# Substitutions in a Computed Minibinder Interface on a DUF3887 Domain-Containing Protein

The target is a DUF3887 domain-containing protein from *Mycolicibacterium insubricum*.

Target sequence: MAVVALLLATMTGCSRHDDSTQPSPDAAQHAVALLDALVRGDTGDVTAEFDSTMRESLSADQLAVSWAGYQSMLGAYQSHGDPTQVARGDLTVVSVPLTMANAPGEFRVTFRPDGTVAGLWLLKAGVPIP

Starting binder, a 72-residue minibinder: DENEMAIQTVQMKFNAEMALLVEKHPKLKEYAKKIEDAFYDFLEKNKDKPAEELHEKFKEFMKEVKKKYINQ

The two are predicted to dock like this:
Amino acid sequence: MAVVALLLATMTGCSRHDDSTQPSPDAAQHAVALLDALVRGDTGDVTAEFDSTMRESLSADQLAVSWAGYQSMLGAYQSHGDPTQVARGDLTVVSVPLTMANAPGEFRVTFRPDGTVAGLWLLKAGVPIP
Amino acid sequence: DENEMAIQTVQMKFNAEMALLVEKHPKLKEYAKKIEDAFYDFLEKNKDKPAEELHEKFKEFMKEVKKKYINQ
Repeated sequence: MAVVALLLATMTGCSRHDDSTQPSPDAAQHAVALLDALVRGDTGDVTAEFDSTMRESLSADQLAVSWAGYQSMLGAYQSHGDPTQVARGDLTVVSVPLTMANAPGEFRVTFRPDGTVAGLWLLKAGVPIP
Repeated sequence: DENEMAIQTVQMKFNAEMALLVEKHPKLKEYAKKIEDAFYDFLEKNKDKPAEELHEKFKEFMKEVKKKYINQ
């Protein structure tokens, strides 16, 4: 019988070069960390995780104004629910339900395999947007 | 995907423009559900259009929101 557990327990390398191809089971945690940064107003920390296309399309200042507008429409952010995730090809889409003062929302983040952000959405809950 | 990026950009622009409009015209909050419902209908109707056309149609959409809820 296989002793695969011993090989998994021996992962001792902390090389910054070997983690770029490894699947990340922590996409939900990463999305929540981005949401927390956004809620604190640390939009530069959020955009620092963007891939190059996203960075060219959405600045930290634009994200901050967009977050303000989102709250103006749905009410102030209160809390989030449990994230869920689905695969979309080699991308991972994480959906985080949001409790806002006036209507429910959704924070949705698309991650590349290297952990960079390929999409970020501030949505009304229940709307089928990509 | 360039179509998905265009839709995301328009969605973020909608949120940003609404922030500025609500600051100047607080009564817009009373119409928030109507305006949001109209915006998502706009996205569904235009999601398959080329990016340039989507942006042009979004500008028209926002002009109509301003006309309907601010100028009247």

None of the binders described here was made or tested in a laboratory; their structures and their effects on binding are all computed predictions.

## Trial 1: Tyr40Ala

The first substitution is Tyr40Ala, in the binder's second helix. In the starting design, the Tyr40 side chain hydrogen-bonds to the backbone of the target's Lys124 and packs against Lys124, Val127 and Ile129.

Tyr40Ala is predicted to render the binder less potent at binding the target, so the starting design remains the running best. The model gives no reliable placement for Ala40. The likely reason is size and polarity: alanine has neither the aromatic ring nor the hydroxyl group of tyrosine.

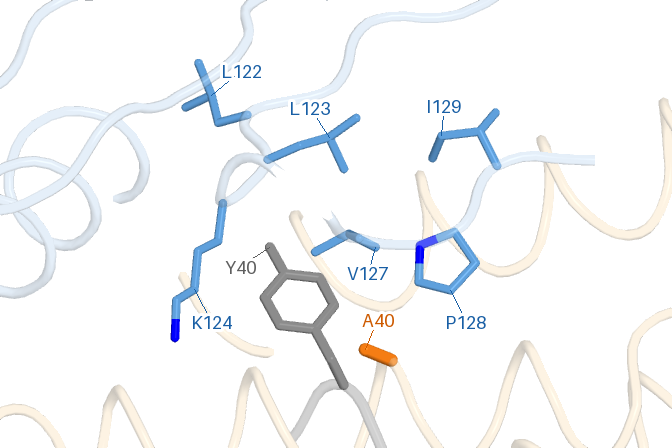
Close-up of Tyr40Ala with target residues Leu122, Lys124, Val127 and Ile129, the old side chain in gray, the new one in orange and the target in blue. Dashes in these pictures mark polar contacts in a single prediction; some don't hold up in repeat predictions, and the text doesn't count them.

## Trial 2: Ala19Val

Ala19Val lies in the binder's first helix. Ala19 makes only light contact with the target's Val65, Ala68, Gly69 and Ser72, all on one target helix.

When Ala19Val is modeled, the complex with the target is predicted to be destabilized, and the starting design stays in place. The position of Val19 is too uncertain for its contacts to be read. Valine is bulkier than alanine, so crowding against this helix is a plausible cause.

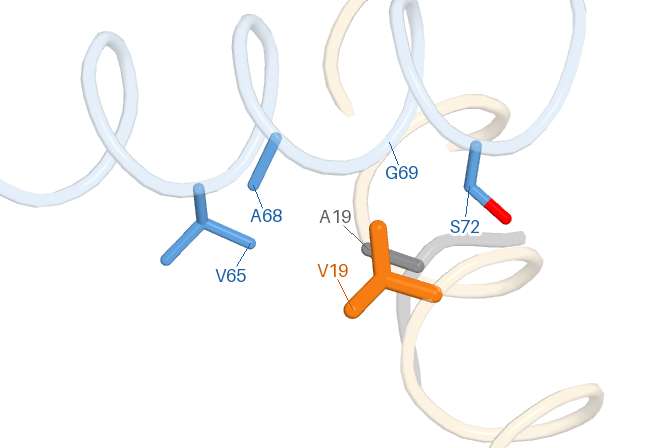
Close-up of Ala19Val with target residues Val65, Ala68, Gly69 and Ser72.

## Trial 3: Gln11Gly

Gln11Gly is a substitution near the middle of the first helix. The Gln11 side chain hydrogen-bonds to the backbone of Leu122, on a strand of the target.

Once Gln11Gly is introduced, the predicted interaction between this binder and the target weakens, and the running best does not change. No dependable pose is available for Gly11. Glycine has no side chain with which to replace the lost hydrogen bond, which probably contributes.

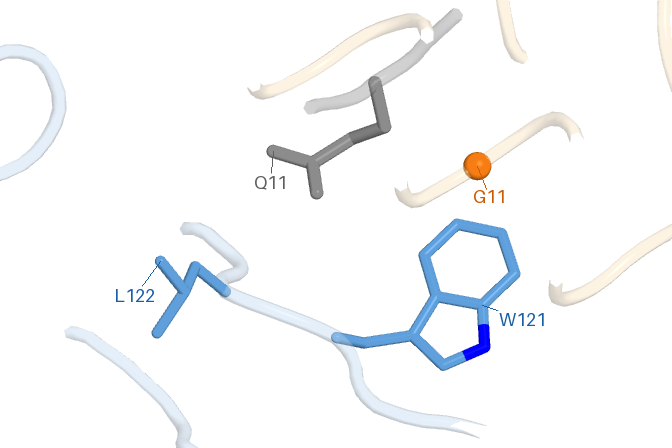
Close-up of Gln11Gly with target residues Trp121 and Leu122.

## Trial 4: Glu4Asp, Met12Lys and Tyr40Phe

Three substitutions enter together. Glu4, early in the first helix, forms a salt bridge with the target's Arg88 and packs on Trp121. Met12, further along that helix, packs on Leu58, Leu120, Trp121 and Leu122. Tyr40 makes the Lys124, Val127 and Ile129 contacts described above.

Benchmarked against the running best, the triple variant is predicted to rank lower for binding, and it is set aside. None of the three new side chains has a trustworthy placement. A charged lysine among mostly hydrophobic target residues is a likely liability, but the trial cannot separate its effect from the other two.

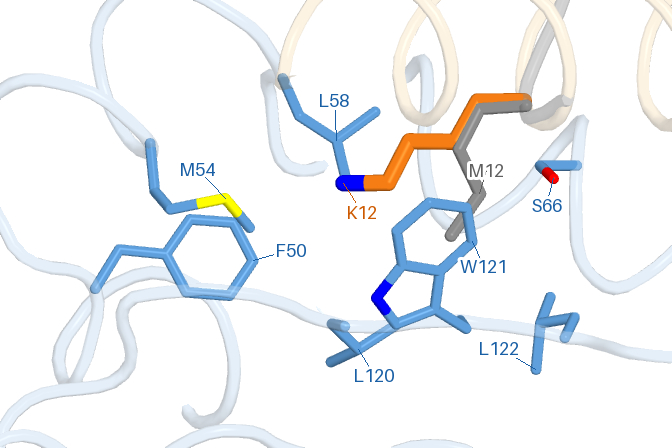
Close-up of Met12Lys, laid onto the earlier design's pose, with target residues Leu58, Leu120, Trp121 and Leu122.

## Trial 5: Gln8Met, Glu36Asn and Tyr40Arg

This trial combines Gln8Met in the first helix with Glu36Asn and Tyr40Arg in the second. The Gln8 side chain hydrogen-bonds to the backbone of Leu120 and packs on Met54, Gly119, Leu120 and Trp121. Glu36 packs on Met73, while Tyr40 holds its place beside Lys124.

The computed entry for Gln8Met, Glu36Asn and Tyr40Arg lists its effect on binding as unfavorable, so the starting design is still the running best. The new contacts cannot be resolved with confidence. Arginine beside the target's Lys124 would bring like charges together, a possible cost that this combination does not isolate.

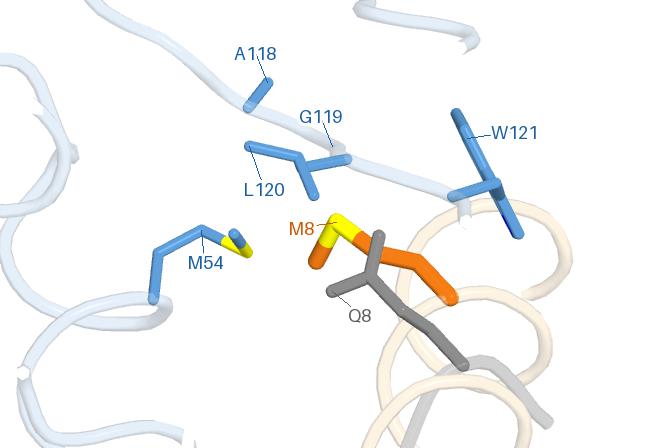
Close-up of Gln8Met with target residues Met54, Ala118, Gly119, Leu120 and Trp121.

## Trial 6: Gln11Phe

Gln11Phe returns to the position tested in Trial 3. The residue being replaced is again Gln11, with its side-chain hydrogen bond to the backbone of Leu122.

What happens to predicted binding with Gln11Phe is that it goes up by a large margin, and this variant becomes the running best. Phe11 packs on the target's Trp121, Leu123 and Ile129, although Glu36 loses its contact with Met73. The gain probably reflects a large aromatic side chain meeting a hydrophobic surface.

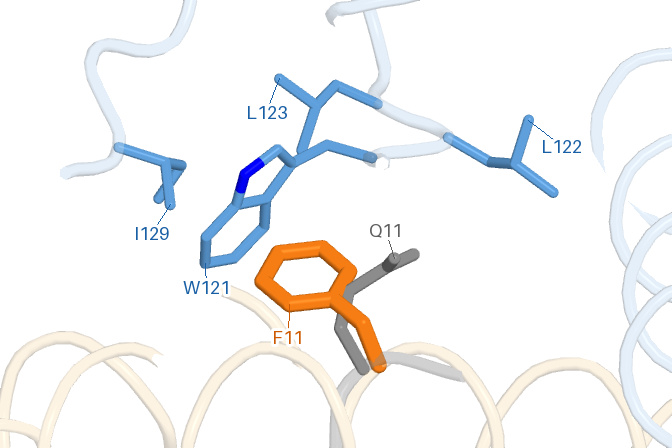
Close-up of Gln11Phe with target residues Trp121, Leu122, Leu123 and Ile129.

## Trial 7: Val22Phe, Lys29Gln and Tyr40Asp

With Phe11 now in the background, three substitutions are added. Val22, toward the end of the first helix, packs on the target's Ser72. Lys29, in the second helix, touches Ser72 only lightly. Tyr40 still bonds to and packs on Lys124, and packs on Val127 and Ile129.

The trio is predicted to render the binder far less potent at binding the target, and the Gln11Phe design is retained. The new side chains have no settled positions in the model. Asp40 would lack tyrosine's aromatic surface, but the loss cannot be assigned to any one substitution.

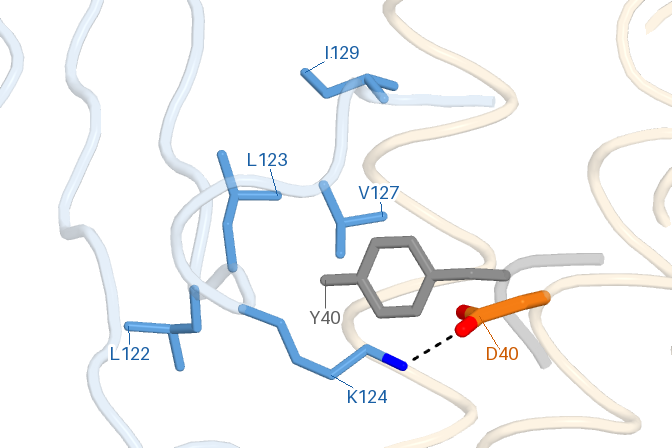
Close-up of Tyr40Asp with target residues Leu122, Lys124, Val127 and Ile129.

## Trial 8: Val22Ser

Val22Ser tests position 22 alone. As before, Val22 packs on the target's Ser72.

When Val22Ser is modeled, the complex with the target is predicted to be strongly destabilized, and the running best is kept. Ser22 holds no steady contact with the target. Elsewhere, Phe11 loses Ile129, and the binder's Lys33 comes near the like-charged Lys124. Serine's smaller, more polar side chain plausibly accounts for the lost local packing, though not clearly for the size of the drop.

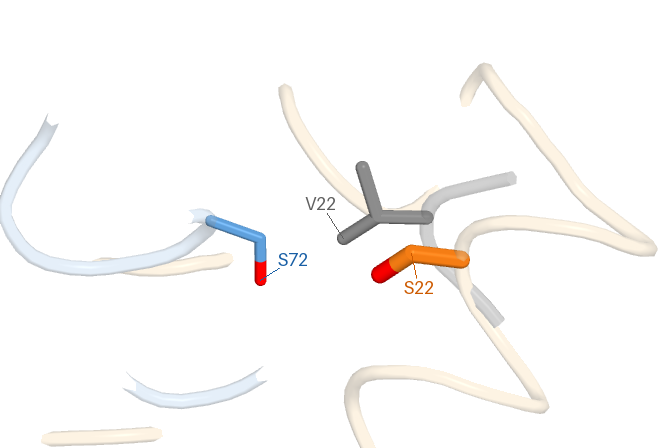
Close-up of Val22Ser with target residue Ser72.

## Trial 9: Ala32Ser

Ala32Ser is in the second helix, where Ala32 packs on the target's Met73.

Once Ala32Ser is introduced, the predicted interaction between this binder and the target weakens greatly, leaving the Gln11Phe design as the running best. Ser32 nevertheless still packs on Met73. The contacts do not explain the decline.

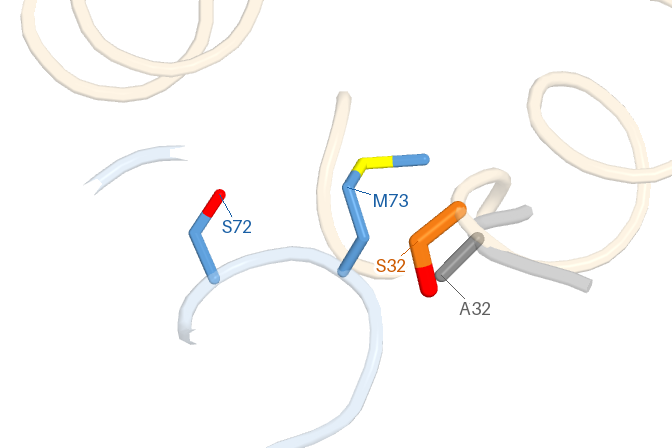
Close-up of Ala32Ser with target residues Ser72 and Met73.

## Trial 10: Glu4Phe, Thr9Val and Asn15Gln

All three substitutions are in the first helix. Glu4 pairs with Arg88 and packs on Trp121, Thr9 has no steady target contact, and Asn15 packs on the target's Ser66 and Tyr70.

Benchmarked against the running best, the combined variant is predicted to rank far lower for binding and is not carried forward. None of the replacements can be placed reliably. Phenylalanine cannot maintain the charge pairing with Arg88, a plausible contribution within an unresolved group.

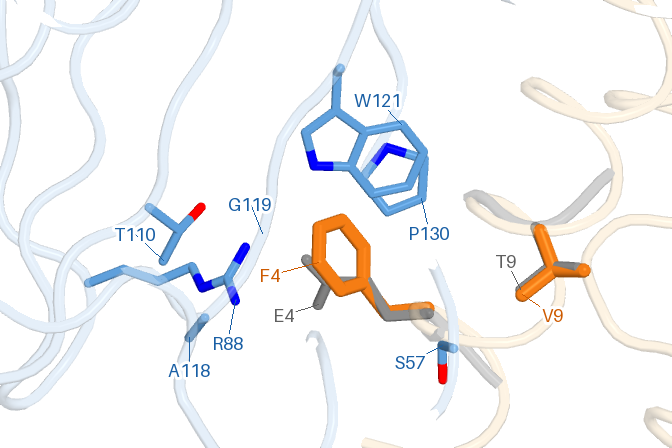
Close-up of Glu4Phe and Thr9Val, laid onto the earlier design's pose, with target residues Ser57, Arg88, Trp121 and Pro130.

## Trial 11: Asp48Gly

Asp48Gly falls in a binder loop. Asp48 has no steady contact with the target.

The computed entry for Asp48Gly lists its effect on binding as strongly unfavorable, and the running best stands. Gly48 also makes no steady contact, while Lys33 moves close to the target's Lys124, where their like charges would repel. Whether that accounts for so large a loss is unclear.

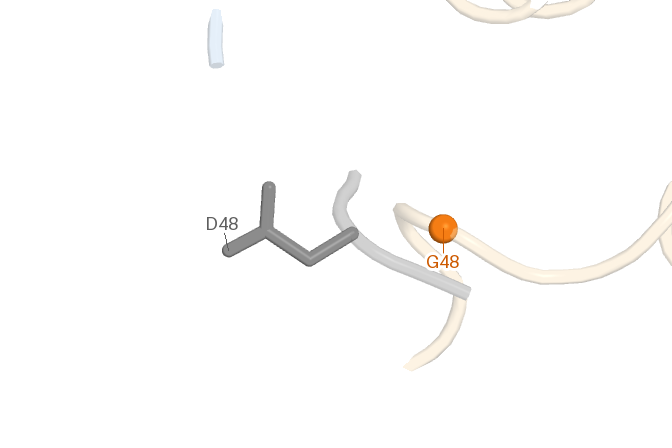
Close-up of Asp48Gly, with no target residue close enough to be drawn.

## Trial 12: Phe11Glu

Phe11Glu replaces the phenylalanine introduced in Trial 6, which packs on Trp121, Leu123 and Ile129.

What happens to predicted binding with Phe11Glu is that it goes down sharply, so Phe11 stays. Glu11 has no dependable pose. A negative charge is probably a poor substitute for an aromatic ring at this hydrophobic patch.

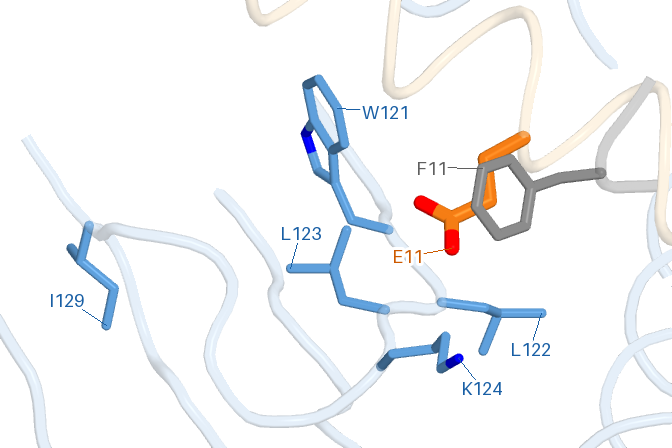
Close-up of Phe11Glu with target residues Trp121, Leu122, Leu123, Lys124 and Ile129.

## Trial 13: Glu4Asn, Gln8Tyr and Tyr40Met

Three established contact positions change together. Glu4 forms the salt bridge with Arg88, Gln8 hydrogen-bonds to the backbone of Leu120 and packs around Trp121, and Tyr40 bonds to the backbone of Lys124.

The combination is predicted to render the binder far less potent at binding the target, and the running best is unaltered. No confident new contacts emerge. Uncharged asparagine cannot keep the salt bridge, but the individual contributions remain unknown.

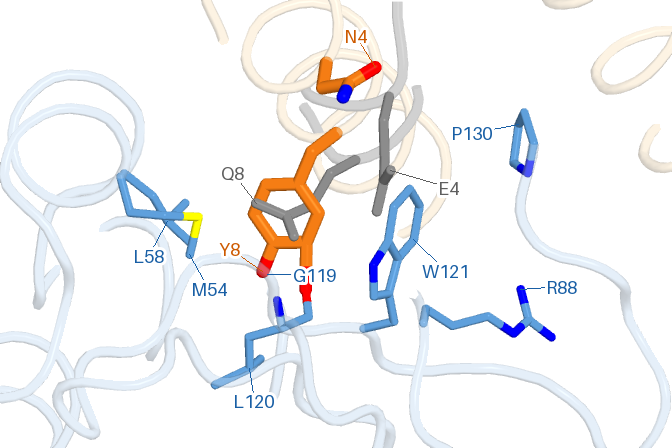
Close-up of Gln8Tyr and Glu4Asn with target residues Met54, Arg88, Gly119, Leu120 and Trp121.

## Trial 14: Asn15Phe

Asn15Phe places an aromatic residue in the first helix. Asn15 packs on the target's Ser66 and Tyr70.

When Asn15Phe is modeled, the complex with the target is predicted to be stabilized, and the design carrying Phe11 and Phe15 becomes the running best. Phe15 packs on Ser66, Gly69, Tyr70, Met73 and Leu122. Its larger hydrophobic surface likely explains the broader contact.

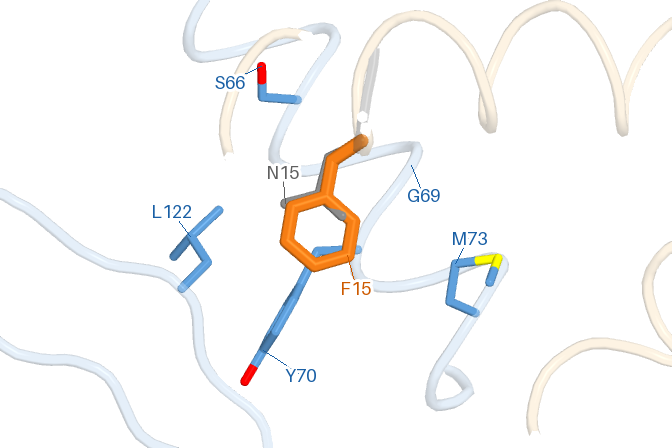
Close-up of Asn15Phe with target residues Ser66, Gly69, Tyr70, Met73 and Leu122.

## Trial 15: His25Tyr

His25Tyr is in the loop following the first helix. His25 has no steady target contact.

Once His25Tyr is introduced, the predicted interaction between this binder and the target persists nearly unaltered, and the substitution is not adopted. Tyr25 also stays clear of the target, consistent with the small effect.

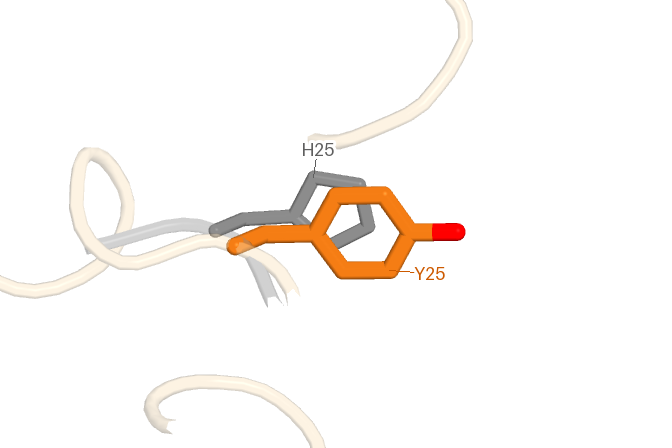
Close-up of His25Tyr, with no target residue close enough to be drawn.

## Trial 16: Ala32Ser, Glu36Met and Leu43Val

Three second-helix substitutions are combined. Ala32 packs on the target's Met73, Glu36 packs on Lys124, and Leu43 has no steady contact in the running best.

Benchmarked against the running best, the triple variant is predicted to rank higher for binding, and all three substitutions are carried forward. The Ser32 side chain hydrogen-bonds to the backbone of Met73 and packs on that residue. Met36 packs on Met73, Leu74 and Lys124, and Val43 on Ile129, while Phe14 loses Met73. Added hydrophobic contact may drive the gain, though no single substitution can be credited.

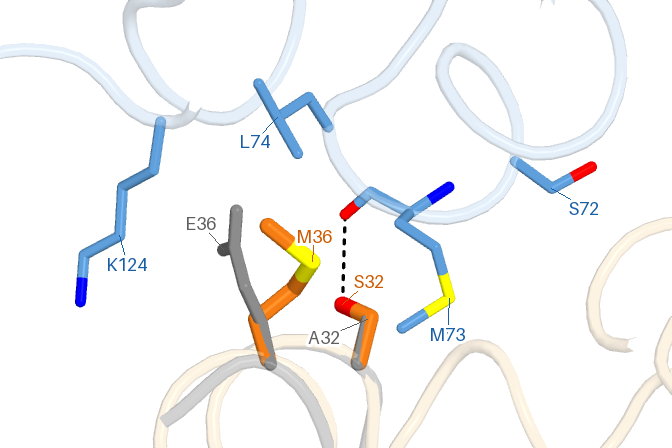
Close-up of Glu36Met and Ala32Ser with target residues Ser72, Met73, Leu74 and Lys124.

## Trial 17: Phe15Met, Asp37Trp and Tyr40Trp

This set changes Phe15, which packs across Ser66, Gly69, Tyr70, Met73 and Leu122; Asp37, which forms a salt bridge with Lys124; and Tyr40, which bonds to the backbone of Lys124 and packs on Lys124 and Val127.

The computed entry for the trio lists its effect on binding as strongly unfavorable, and the running best remains in place. The replacements have no reliable poses. Tryptophan cannot preserve Asp37's charge pairing, one possible factor among three.

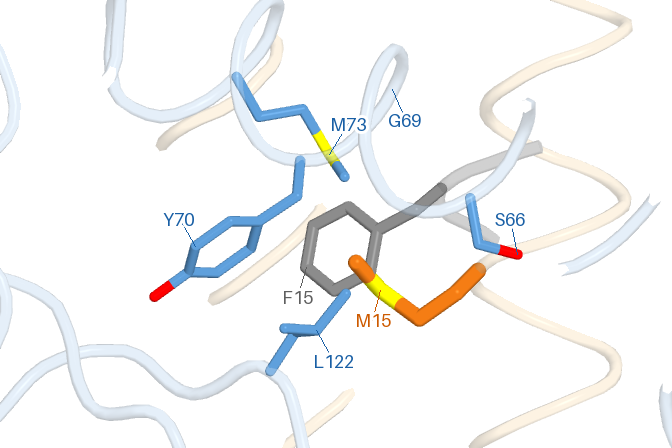
Close-up of Phe15Met with target residues Ser66, Gly69, Tyr70, Met73 and Leu122.

## Trial 18: Ile7Leu

Ile7Leu is an exchange of similar hydrophobic residues in the first helix. Ile7 packs on the target's Trp121.

What happens to predicted binding with Ile7Leu is that it stays about where it was, and Ile7 is retained. Leu7 keeps Trp121 and adds Pro130. The similar size and hydrophobicity of the two residues fit this result.

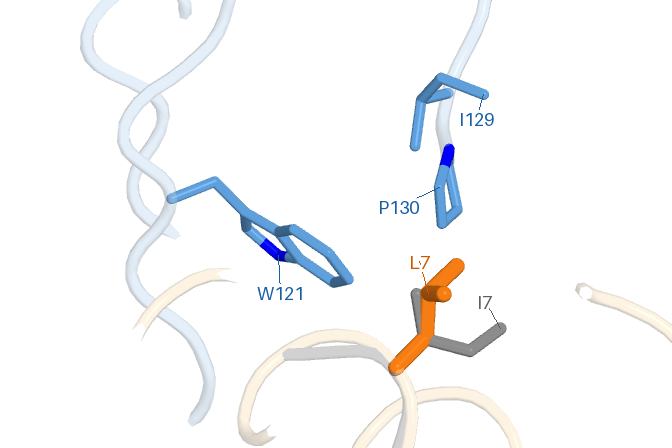
Close-up of Ile7Leu with target residues Trp121, Ile129 and Pro130.

## The Overall Best Design

The overall best is the design from Trial 16, carrying Gln11Phe, Asn15Phe, Ala32Ser, Glu36Met and Leu43Val. It is predicted to bind far better than the starting design.

Final binder: DENEMAIQTVFMKFFAEMALLVEKHPKLKEYSKKIMDAFYDFVEKNKDKPAEELHEKFKEFMKEVKKKYINQ

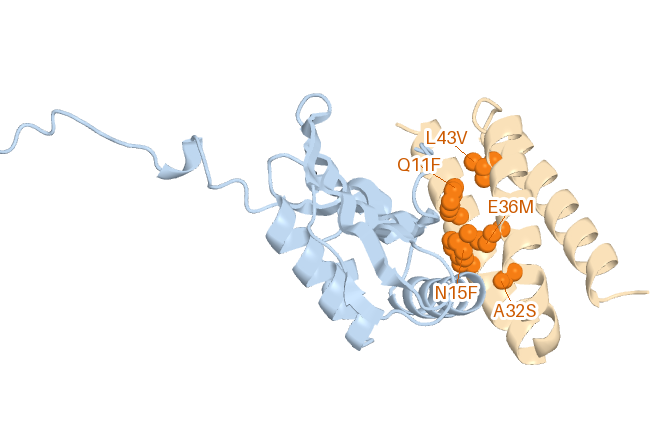
The whole final complex, with the target in pale blue, the binder in pale orange and the side chains that differ from the start as orange spheres.

## What This Target Wants from a Binder

The predictions favor a hydrophobic first-helix face with aromatic residues at positions 11 and 15. Phe11 has the clearest support: glutamine ranks well below it, glycine falls below glutamine, and glutamate is far worse than phenylalanine. Phe15 improves on asparagine, while methionine there appears only in a losing group.

Position 22 favors valine over serine, and position 19 favors small alanine over valine. Ile7 can become leucine at little predicted cost.

Polar and charged side chains matter where they have partners. The models keep Glu4 opposite Arg88, Gln8 at the Leu120 backbone and Asp37 opposite Lys124, though replacements at these positions were tested only in groups. Tyr40 is the safest choice beside Lys124: alanine alone lowers predicted binding, and every combination that replaces this tyrosine also loses.

Ser32, Met36 and Val43 are best treated as a set, since Ala32Ser alone scores poorly in an earlier background. The predictions advise against polar or charged residues at position 11, extra bulk at position 19, and assuming that a residue without target contact is free to change: Asp48Gly is costly, whereas His25Tyr is nearly neutral.